Questions for a Binder of a Moss Protein Domain

The target is the DUF1579 domain-containing protein from Bryopsida, possibly one domain of a longer chain.

Target sequence: MGCNCSKTPPPEEFRKAVGTWRGTNSEGATVTFVLFSEGSFYYARESGSTKVSYQGPINKWSGGNFDSKPCCFCSWHFELDKPVDGPDGLTMEVNGVRLNYAGIPSVIA

Starting binder, 85 residues: NHLNPMSLEYKIELTRQAAKLIERMVKEKRGSAPFENEEGNPVTAEVKVDENDRVAVTFFFGDVIATLEMPRKEMEKLIEKVKKQ

Folding the sequences together gives this model.
Amino acid sequence: MGCNCSKTPPPEEFRKAVGTWRGTNSEGATVTFVLFSEGSFYYARESGSTKVSYQGPINKWSGGNFDSKPCCFCSWHFELDKPVDGPDGLTMEVNGVRLNYAGIPSVIA
Amino acid sequence: NHLNPMSLEYKIELTRQAAKLIERMVKEKRGSAPFENEEGNPVTAEVKVDENDRVAVTFFFGDVIATLEMPRKEMEKLIEKVKKQ
């Protein structure tokens, strides 16, 4: 009833965002973000001894921002800037955390 | 604003019943159990404890897979907190 299991591939201007991205947020937590070309994602945050992870479909894009609402009661929102080349390789900001490109997406599930 | 658009901390609000199920599965070092969340939706919880005494609780609901991992002692503290509210 408000659930959306459809997958929407990234828009063309975010084609370079497909892949695995890793970094550390301002609190020292390790952040991993993976974008898949068919319109799904994986996110993980590891802080101290605790790790939280999530994967699901991307239902809708608005520029570099996307939403995942796979069920009526859960919704996630991500904001991506475009990947940029830098001296240490490709970087991309995900929800305000600057991440470094770490390669081709691994298989999830 | 820019620093706060993420809400990937699962507020998986464990009911006392779900906490008791997870506690049992942690004690047995493995298990899988279905339940309904507070909104009546089916969720499956799976528990694994590895050789380093780290507990992973995985929730499956719809197309979502969500995992919370921590040392066993920390998981037991969380379970006790939920049971006492």

Every structure and every verdict on binding here is computed, a prediction read from a modelled interface and not a measurement.

Hypothetically, would L3M together with A66P make this binder worse at binding the target, or better? Neither, by prediction, so the starting design stays the current lead. L3 sits in the binder's opening loop and has no steady partner; M3 only grazes the target's F73 and C74. A66, on strand 4, lightly touches the target's S53, and P66 does much the same, adding Y54. The whole binder shifts: N4, P5 and M6 gain contacts with the target's W76, C74 and Y54, while L8 leaves Y43 and F78 and E9 loses its salt bridge with R45. Perhaps these gains and losses roughly cancel.

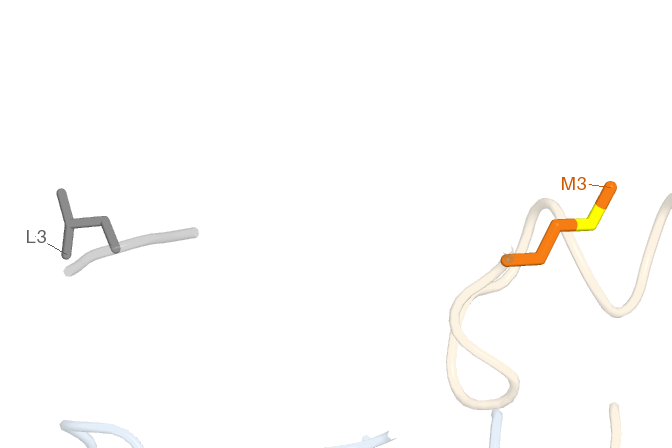
L3M in close-up, old side chain gray and new one orange; no target residue, which would be blue, lies close enough to be drawn. Dashes in these pictures mark polar contacts in a single prediction; the text goes by what most predictions agree on, which may be fewer bonds.

Is binding preserved, improved or reduced following L68A and E74I? Preserved, the model expects, and the current lead does not change. L68, on strand 4, only brushes the target's T50, K51 and V52, and the smaller A68 still brushes the last two. On helix 2, E74 has a hydrogen bond to the target's S49, which the greasy I74 cannot make through its side chain. The binder also shifts, and L8 and V64 lose contacts. Since the prediction hardly moves, the E74 bond is probably worth little here.

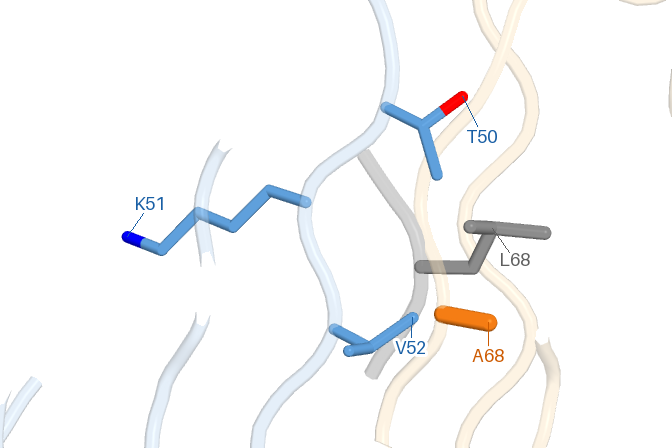
L68A in close-up, with target residues T50, K51 and V52.

Does pairing P71Q with E74Q hurt the binder's predicted binding? No, it is essentially unchanged, and the current lead stands. Q71, at the end of strand 4, rests against the target's S49 just as P71 does. Q74 keeps the hydrogen bond to S49 and adds one to T50, as a polar, uncharged side chain can. Nearby, R54 gains a salt bridge with the target's E46. Yet L8 leaves Y43 and F78, and N41 leaves F73, which may offset the new polar contacts.

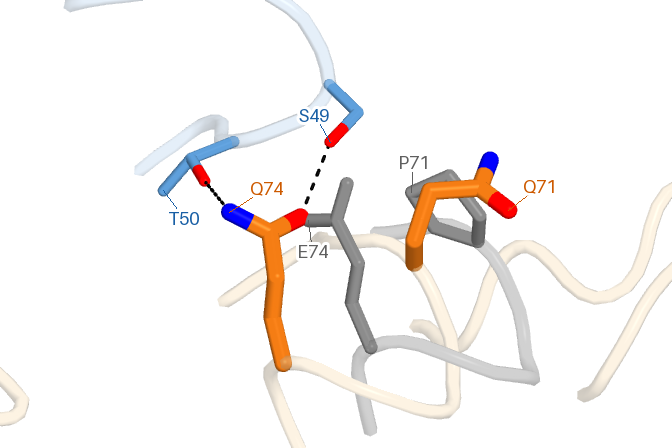
E74Q and P71Q in close-up, with target residues S49 and T50.

Hypothetically, would E39S make this binder worse at binding the target, or better? Neither, according to the prediction; the design is not carried forward. E39 lies in a loop and barely meets the target's F73. The smaller S39 ends up lightly touching M1, C3 and C72 instead, because the binder as a whole moves. E9 and L68 now lean on the target's V52, while L8 lets go of F78. A light contact traded for other light contacts would be expected to change little.

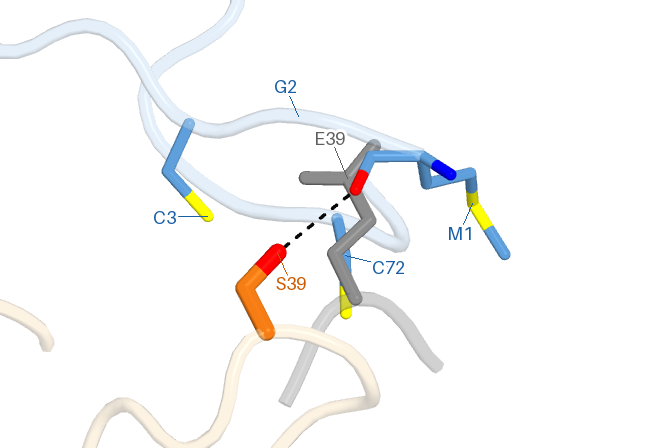
E39S in close-up, with target residues M1, G2, C3 and C72.

Is binding preserved, improved or reduced following F61L and M70L? Preserved, as far as the model can tell, and the current lead remains. This is surprising at first, because F61, on strand 3, touches four target residues, C71, F73, C74 and W76, and L61 keeps only C71. On strand 4, M70 rests on the target's T50, whereas L70 rests on V52. But the binder now takes up a different placement, so the two interfaces can't be matched contact for contact, and the contacts don't say why the result is level.

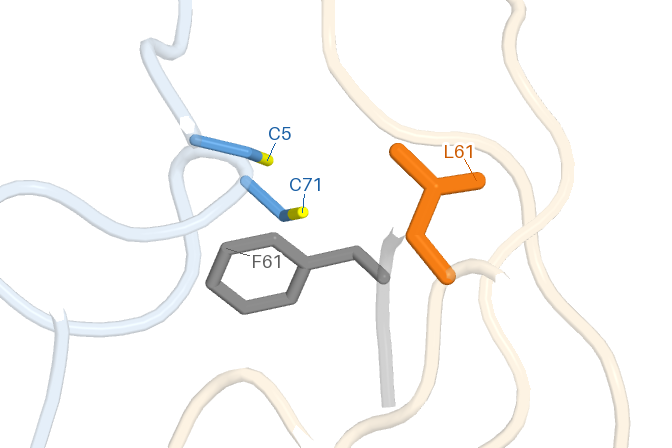
F61L in close-up, with target residues C5 and C71.

Does L68Y hurt the binder's predicted binding? No, it is essentially unchanged, so the current lead holds. L68 is the strand 4 residue that grazes the target's T50, K51 and V52. Tyrosine is larger, aromatic and carries a hydroxyl, so it might be expected to reach further. The model, however, doesn't settle on a placement worth trusting, and what Y68 does at the interface can't be read.

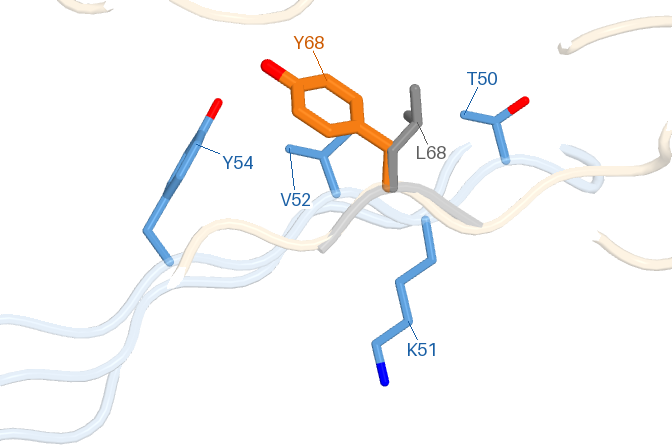
L68Y in close-up, with target residues T50, K51, V52 and Y54.

Hypothetically, would L8V and M70L together make this binder worse at binding the target, or better? Neither, the prediction says, and the current lead is kept. L8, on helix 1, sits against the target's Y43 and F78. The shorter V8 only skims H77 and N95. L70 again meets V52 in place of T50, as it does beside F61L. The binder also settles in a different place, so the loss at position 8 can't be weighed alone. What compensates for it isn't visible in the contacts.

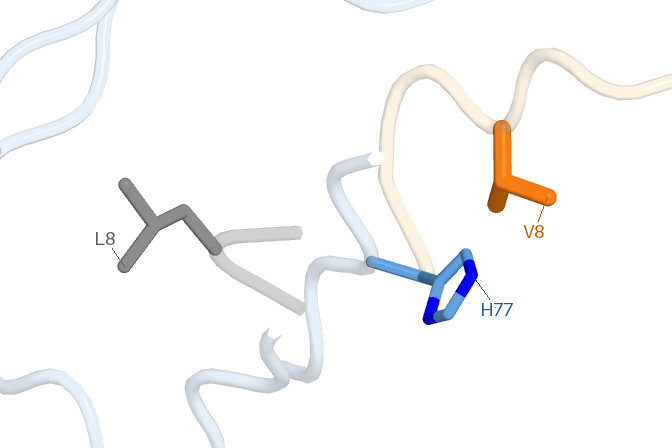
L8V in close-up, with target residue H77.

Is binding preserved, improved or reduced following E39K? Preserved, by prediction, with no change of lead. The substitution reverses the charge at a loop position whose only partner is a faint touch on the target's F73. No reliable placement comes out of the model, so K39 can't be assigned a contact. One may infer that a position with so little contact to lose is forgiving, even of a reversed charge.

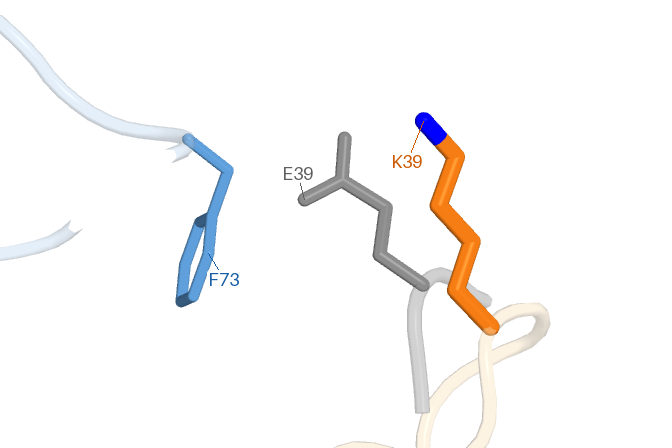
E39K in close-up, with target residue F73.

Does putting in two prolines, E39P and E69P, hurt the binder's predicted binding? Yes, it is expected to bind worse, and the pair is dropped. E39 hardly meets the target, but E69 is in strand 4, where its backbone is hydrogen-bonded to the backbone of the target's K51 and its side chain lies against the same residue. Proline has no backbone N-H to offer, so P69 may well disturb that pairing. The modelled placement is unreliable, though, and the two prolines arrive together, so the blame can't be divided.

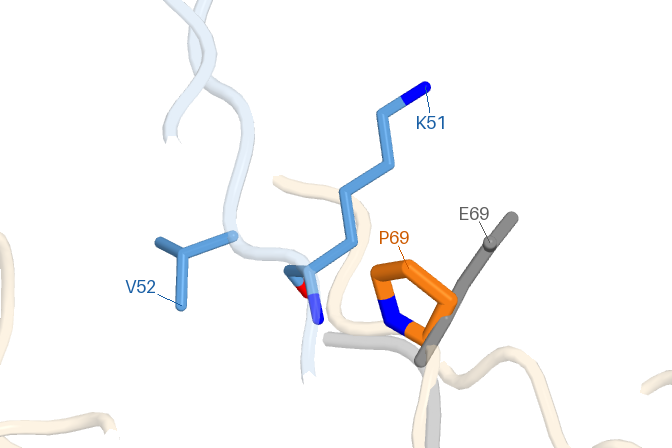
E69P in close-up, with target residues K51 and V52.

Hypothetically, would K11F make this binder worse at binding the target, or better? Better, and by a large margin in the prediction, so this design becomes the current lead. K11, on helix 1, has no steady partner on the target. F11 settles against V52 and Y54. The binder shifts, M6 gains a hydrogen bond from its backbone to R45, and the older contacts of L8 with Y43 and F78 and of E9 with R45 disappear. The likely reason for the gain is that a greasy aromatic ring suits V52 and Y54 better than a charged lysine does.

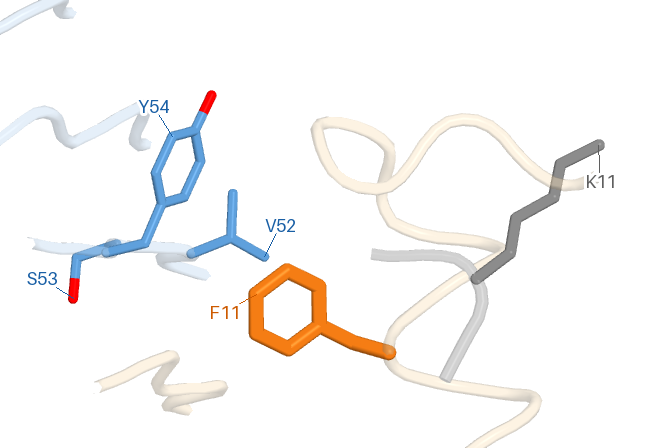
K11F in close-up, with target residues V52, S53 and Y54.

Is binding preserved, improved or reduced following M6Q and E69N, now made on the F11 design? Preserved, the model suggests, and the F11 design stays in front. In this lead M6, in the opening loop, touches the target's Y43, Y54, W76 and F78. Q6 keeps only Y43 among these, but adds a hydrogen bond to it, and the backbone bond to R45 survives. N69 keeps both the backbone pairing and the side-chain contact with K51. A polar bond gained for greasy contact lost may explain the even result.

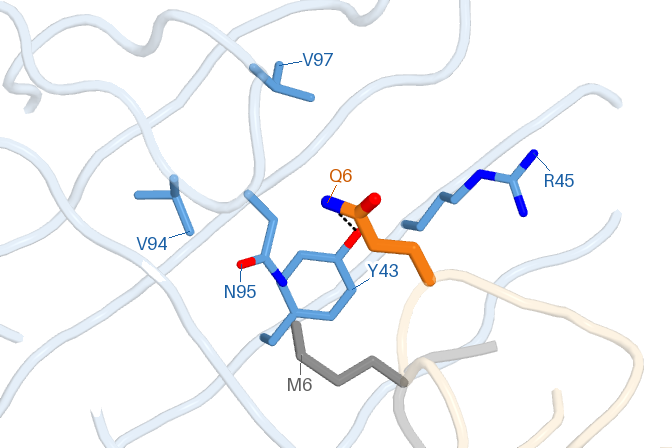
M6Q in close-up, with target residues Y43, R45, V94, N95 and V97.

Does the pair Y10F and E69Y hurt the binder's predicted binding? No, it helps, and the design with F10, F11 and Y69 is the new current lead. Y10, on helix 1, has no steady partner in the F11 design; F10 lies against the target's F73 and W76. Y69 holds K51 just as E69 does, through backbone and side chain alike. F61 also gains C74, while I65 loses its side-chain contact with Q55. The new aromatic contact at F10 is a plausible source of the gain, but the two substitutions are never tested apart.

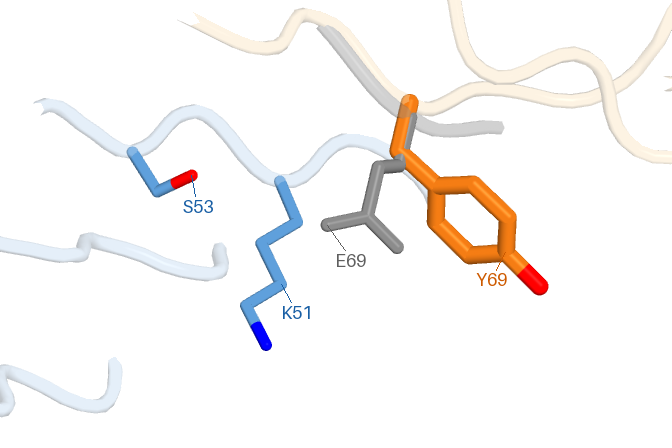
E69Y in close-up, with target residues K51 and S53.

Hypothetically, would A66P, alone this time, make this binder worse at binding the target, or better? Far worse, by prediction, and the current lead is untouched. A66 lightly touches the target's S53 and Y54 from the middle of strand 4. With P66 the model finds no dependable placement. Proline is stiff and lacks a backbone N-H, so it may fit a strand badly. Still, the same substitution beside L3M, on the starting design, came out level after the binder shifted, so its cost seems to depend on the surroundings.

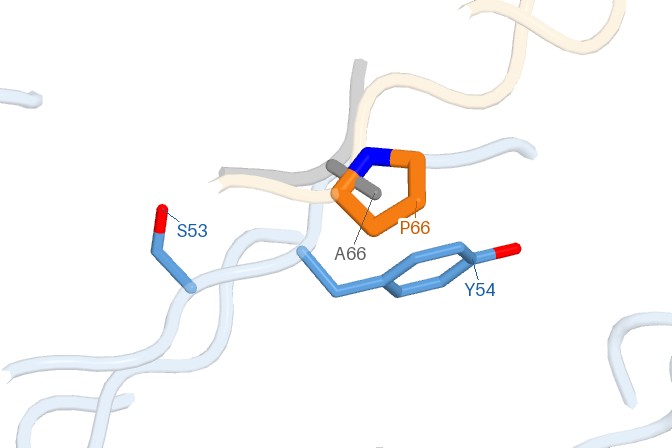
A66P in close-up, with target residues S53 and Y54.

Is binding preserved, improved or reduced following E39L? Preserved, according to the model, and the current lead stays. The loop residue E39 only grazes the target's F73, while L39 rests against it properly. That is a sensible match of one greasy side chain with another, yet it earns no predicted advantage. Why the added contact doesn't count isn't shown by the contacts.

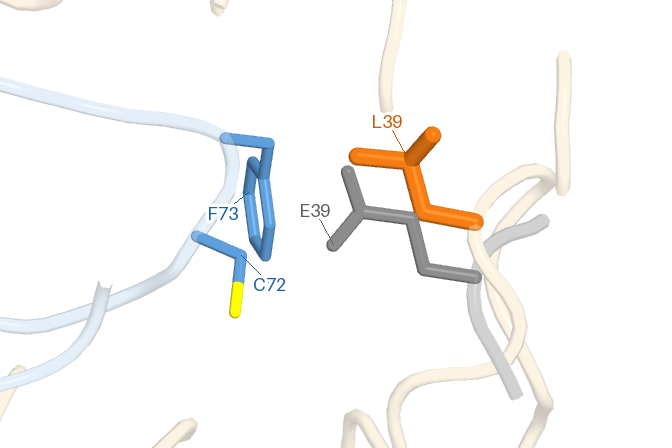
E39L in close-up, with target residues C72 and F73.

Does pairing M6D with I65S hurt the binder's predicted binding? No, it is expected to help, and this design takes over as the current lead. M6 touches the target's Y43 and has its backbone bonded to R45. D6 forms a hydrogen bond to Y43 and a salt bridge with R45. On strand 4, S65 keeps the backbone pairing with Q55 that I65 has. N1 gains backbone bonds to F73 and S75, H2 reaches H77, and F61 gives up F73 and C74. Opposite charges at D6 and R45 probably contribute, although I65S comes along and can't be ruled out.

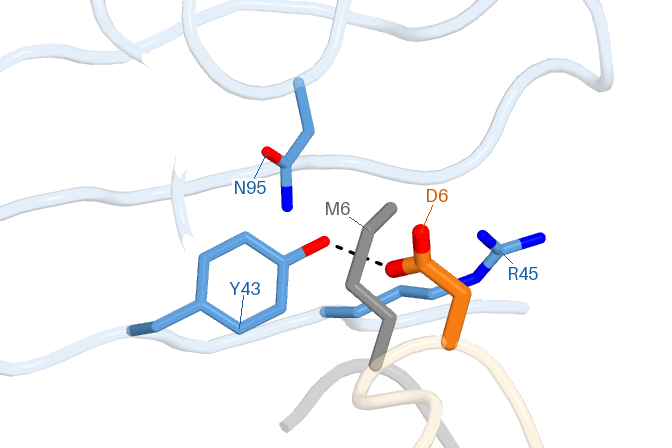
M6D in close-up, with target residues Y43, R45 and N95.

Hypothetically, would L3I and F11Y make this binder worse at binding the target, or better? Far worse, the prediction says, and the pair goes no further. L3 now touches the target's P70, C74, S75 and W76; I3 keeps C74 and W76, along with the backbone pairing to S75. Y11 stays against V52 but leaves Y54, and it hydrogen-bonds to the backbone of S53. P5 loses its backbone bond to Y54, and A66 loses Y54 and W76. The added hydroxyl may sit poorly in a greasy spot, but L3I could share the fault.

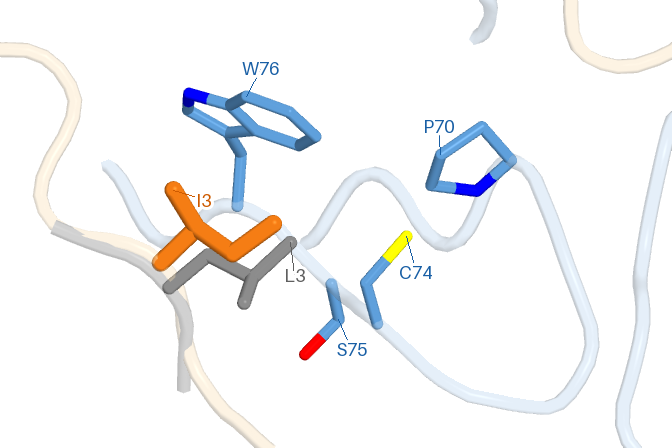
L3I in close-up, with target residues P70, C74, S75 and W76.

Is binding preserved, improved or reduced following F11H? Reduced, and heavily, in the prediction; F11 stays in the current lead. This substitution stands alone, so the result belongs to position 11. F11 rests on the target's V52 and Y54, and H11 merely brushes F73. The binder shifts, N1 loses its backbone bond to F73, H2 leaves H77 and L3 leaves C74. Histidine is aromatic too, but more polar, which probably suits V52 and Y54 less well.

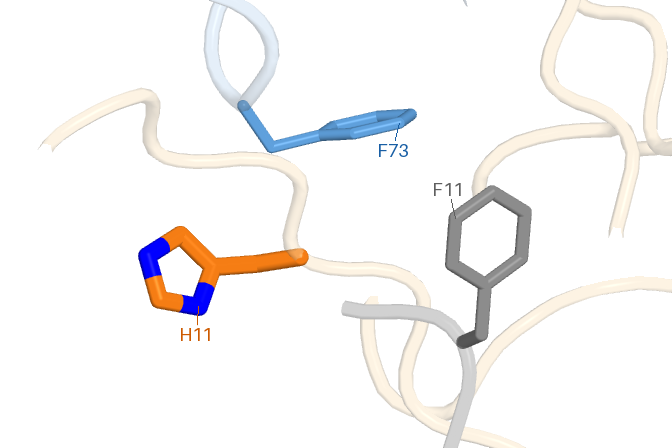
F11H in close-up, with target residue F73.

Does the trio L8I, N41H and Y69E hurt the binder's predicted binding? No, it helps, and the result becomes the current lead. I8, on helix 1, grazes the target's T50 and V52, where L8 grazes V52 alone. H41, on strand 2, has no steady partner, and N41 had only a light touch on C71. E69, which restores the starting residue, holds K51 through the same kinds of contact as Y69. V64 gains a contact with the target's K69. These changes are small, and they don't reveal which substitution matters.

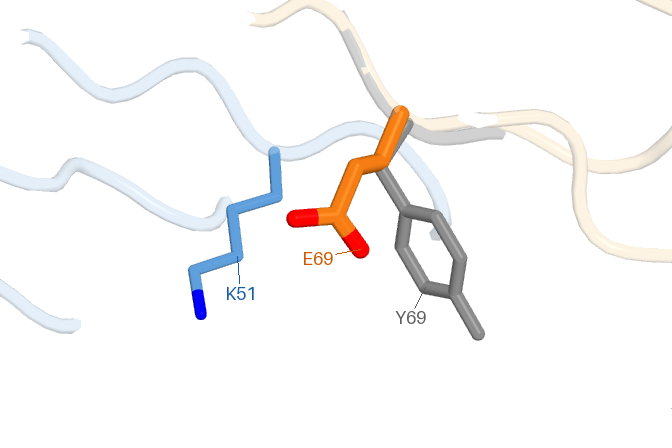
Y69E in close-up, with target residue K51.

That last design is the best of all, predicted to bind far better than the starting one, and its modelled interface is a confident one. It differs from the start by M6D, L8I, Y10F, K11F, N41H and I65S.

Final binder: NHLNPDSIEFFIELTRQAAKLIERMVKEKRGSAPFENEEGHPVTAEVKVDENDRVAVTFFFGDVSATLEMPRKEMEKLIEKVKKQ

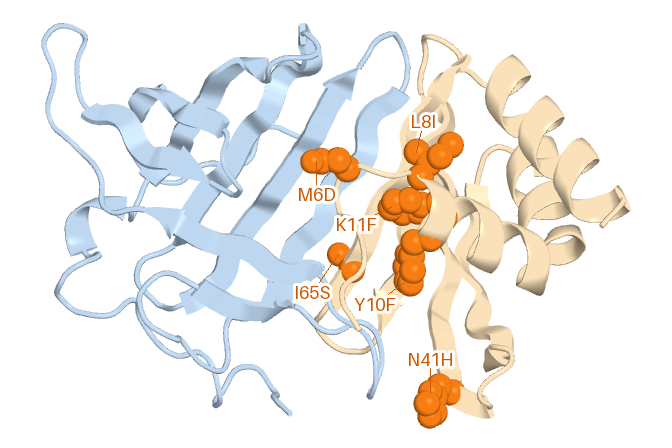
The whole final complex, target in pale blue and binder in pale orange, with the side chains that differ from the start as orange spheres.

What, then, does this target want from a binder? The predictions favor, above all, a phenylalanine at position 11, against the target's V52 and Y54. Lysine there is much weaker, histidine costs a great deal, and tyrosine appears only in a pair that fails badly. Beside it, F10 against P70 and W76 looks useful, though its gain arrived together with E69Y.

At position 6 they favor a negative charge facing R45, with Y43 close by. Glutamine, polar but uncharged, brought no gain in its pair, and aspartate's own gain is shared with I65S.

Along strand 4, the backbones of positions 65, 67 and 69 pair with the target's Q55, S53 and K51. Side chains there can vary: serine serves at 65, and glutamate, asparagine and tyrosine all keep the pairing at 69. Proline is the thing to avoid in this strand. It is costly at 66 in the later design, though not beside L3M in the starting one, and suspect at 69. At 66, the small alanine fits against Y54 and W76.

In the opening loop, L3 touches C74, S75 and W76, and its backbone pairs with S75. Leucine is the safe choice, since isoleucine was tried only in the failed pair with F11Y.

Other places look forgiving. Position 39 accepts serine, lysine or leucine without predicted gain or loss, and substitutions at 61, 68, 70, 71 and 74 leave the prediction about level, though most were tried in pairs and only on the starting design. Effort is better spent, the predictions suggest, on greasy aromatic rings at 10 and 11, a negative charge at 6, and an undisturbed strand 4.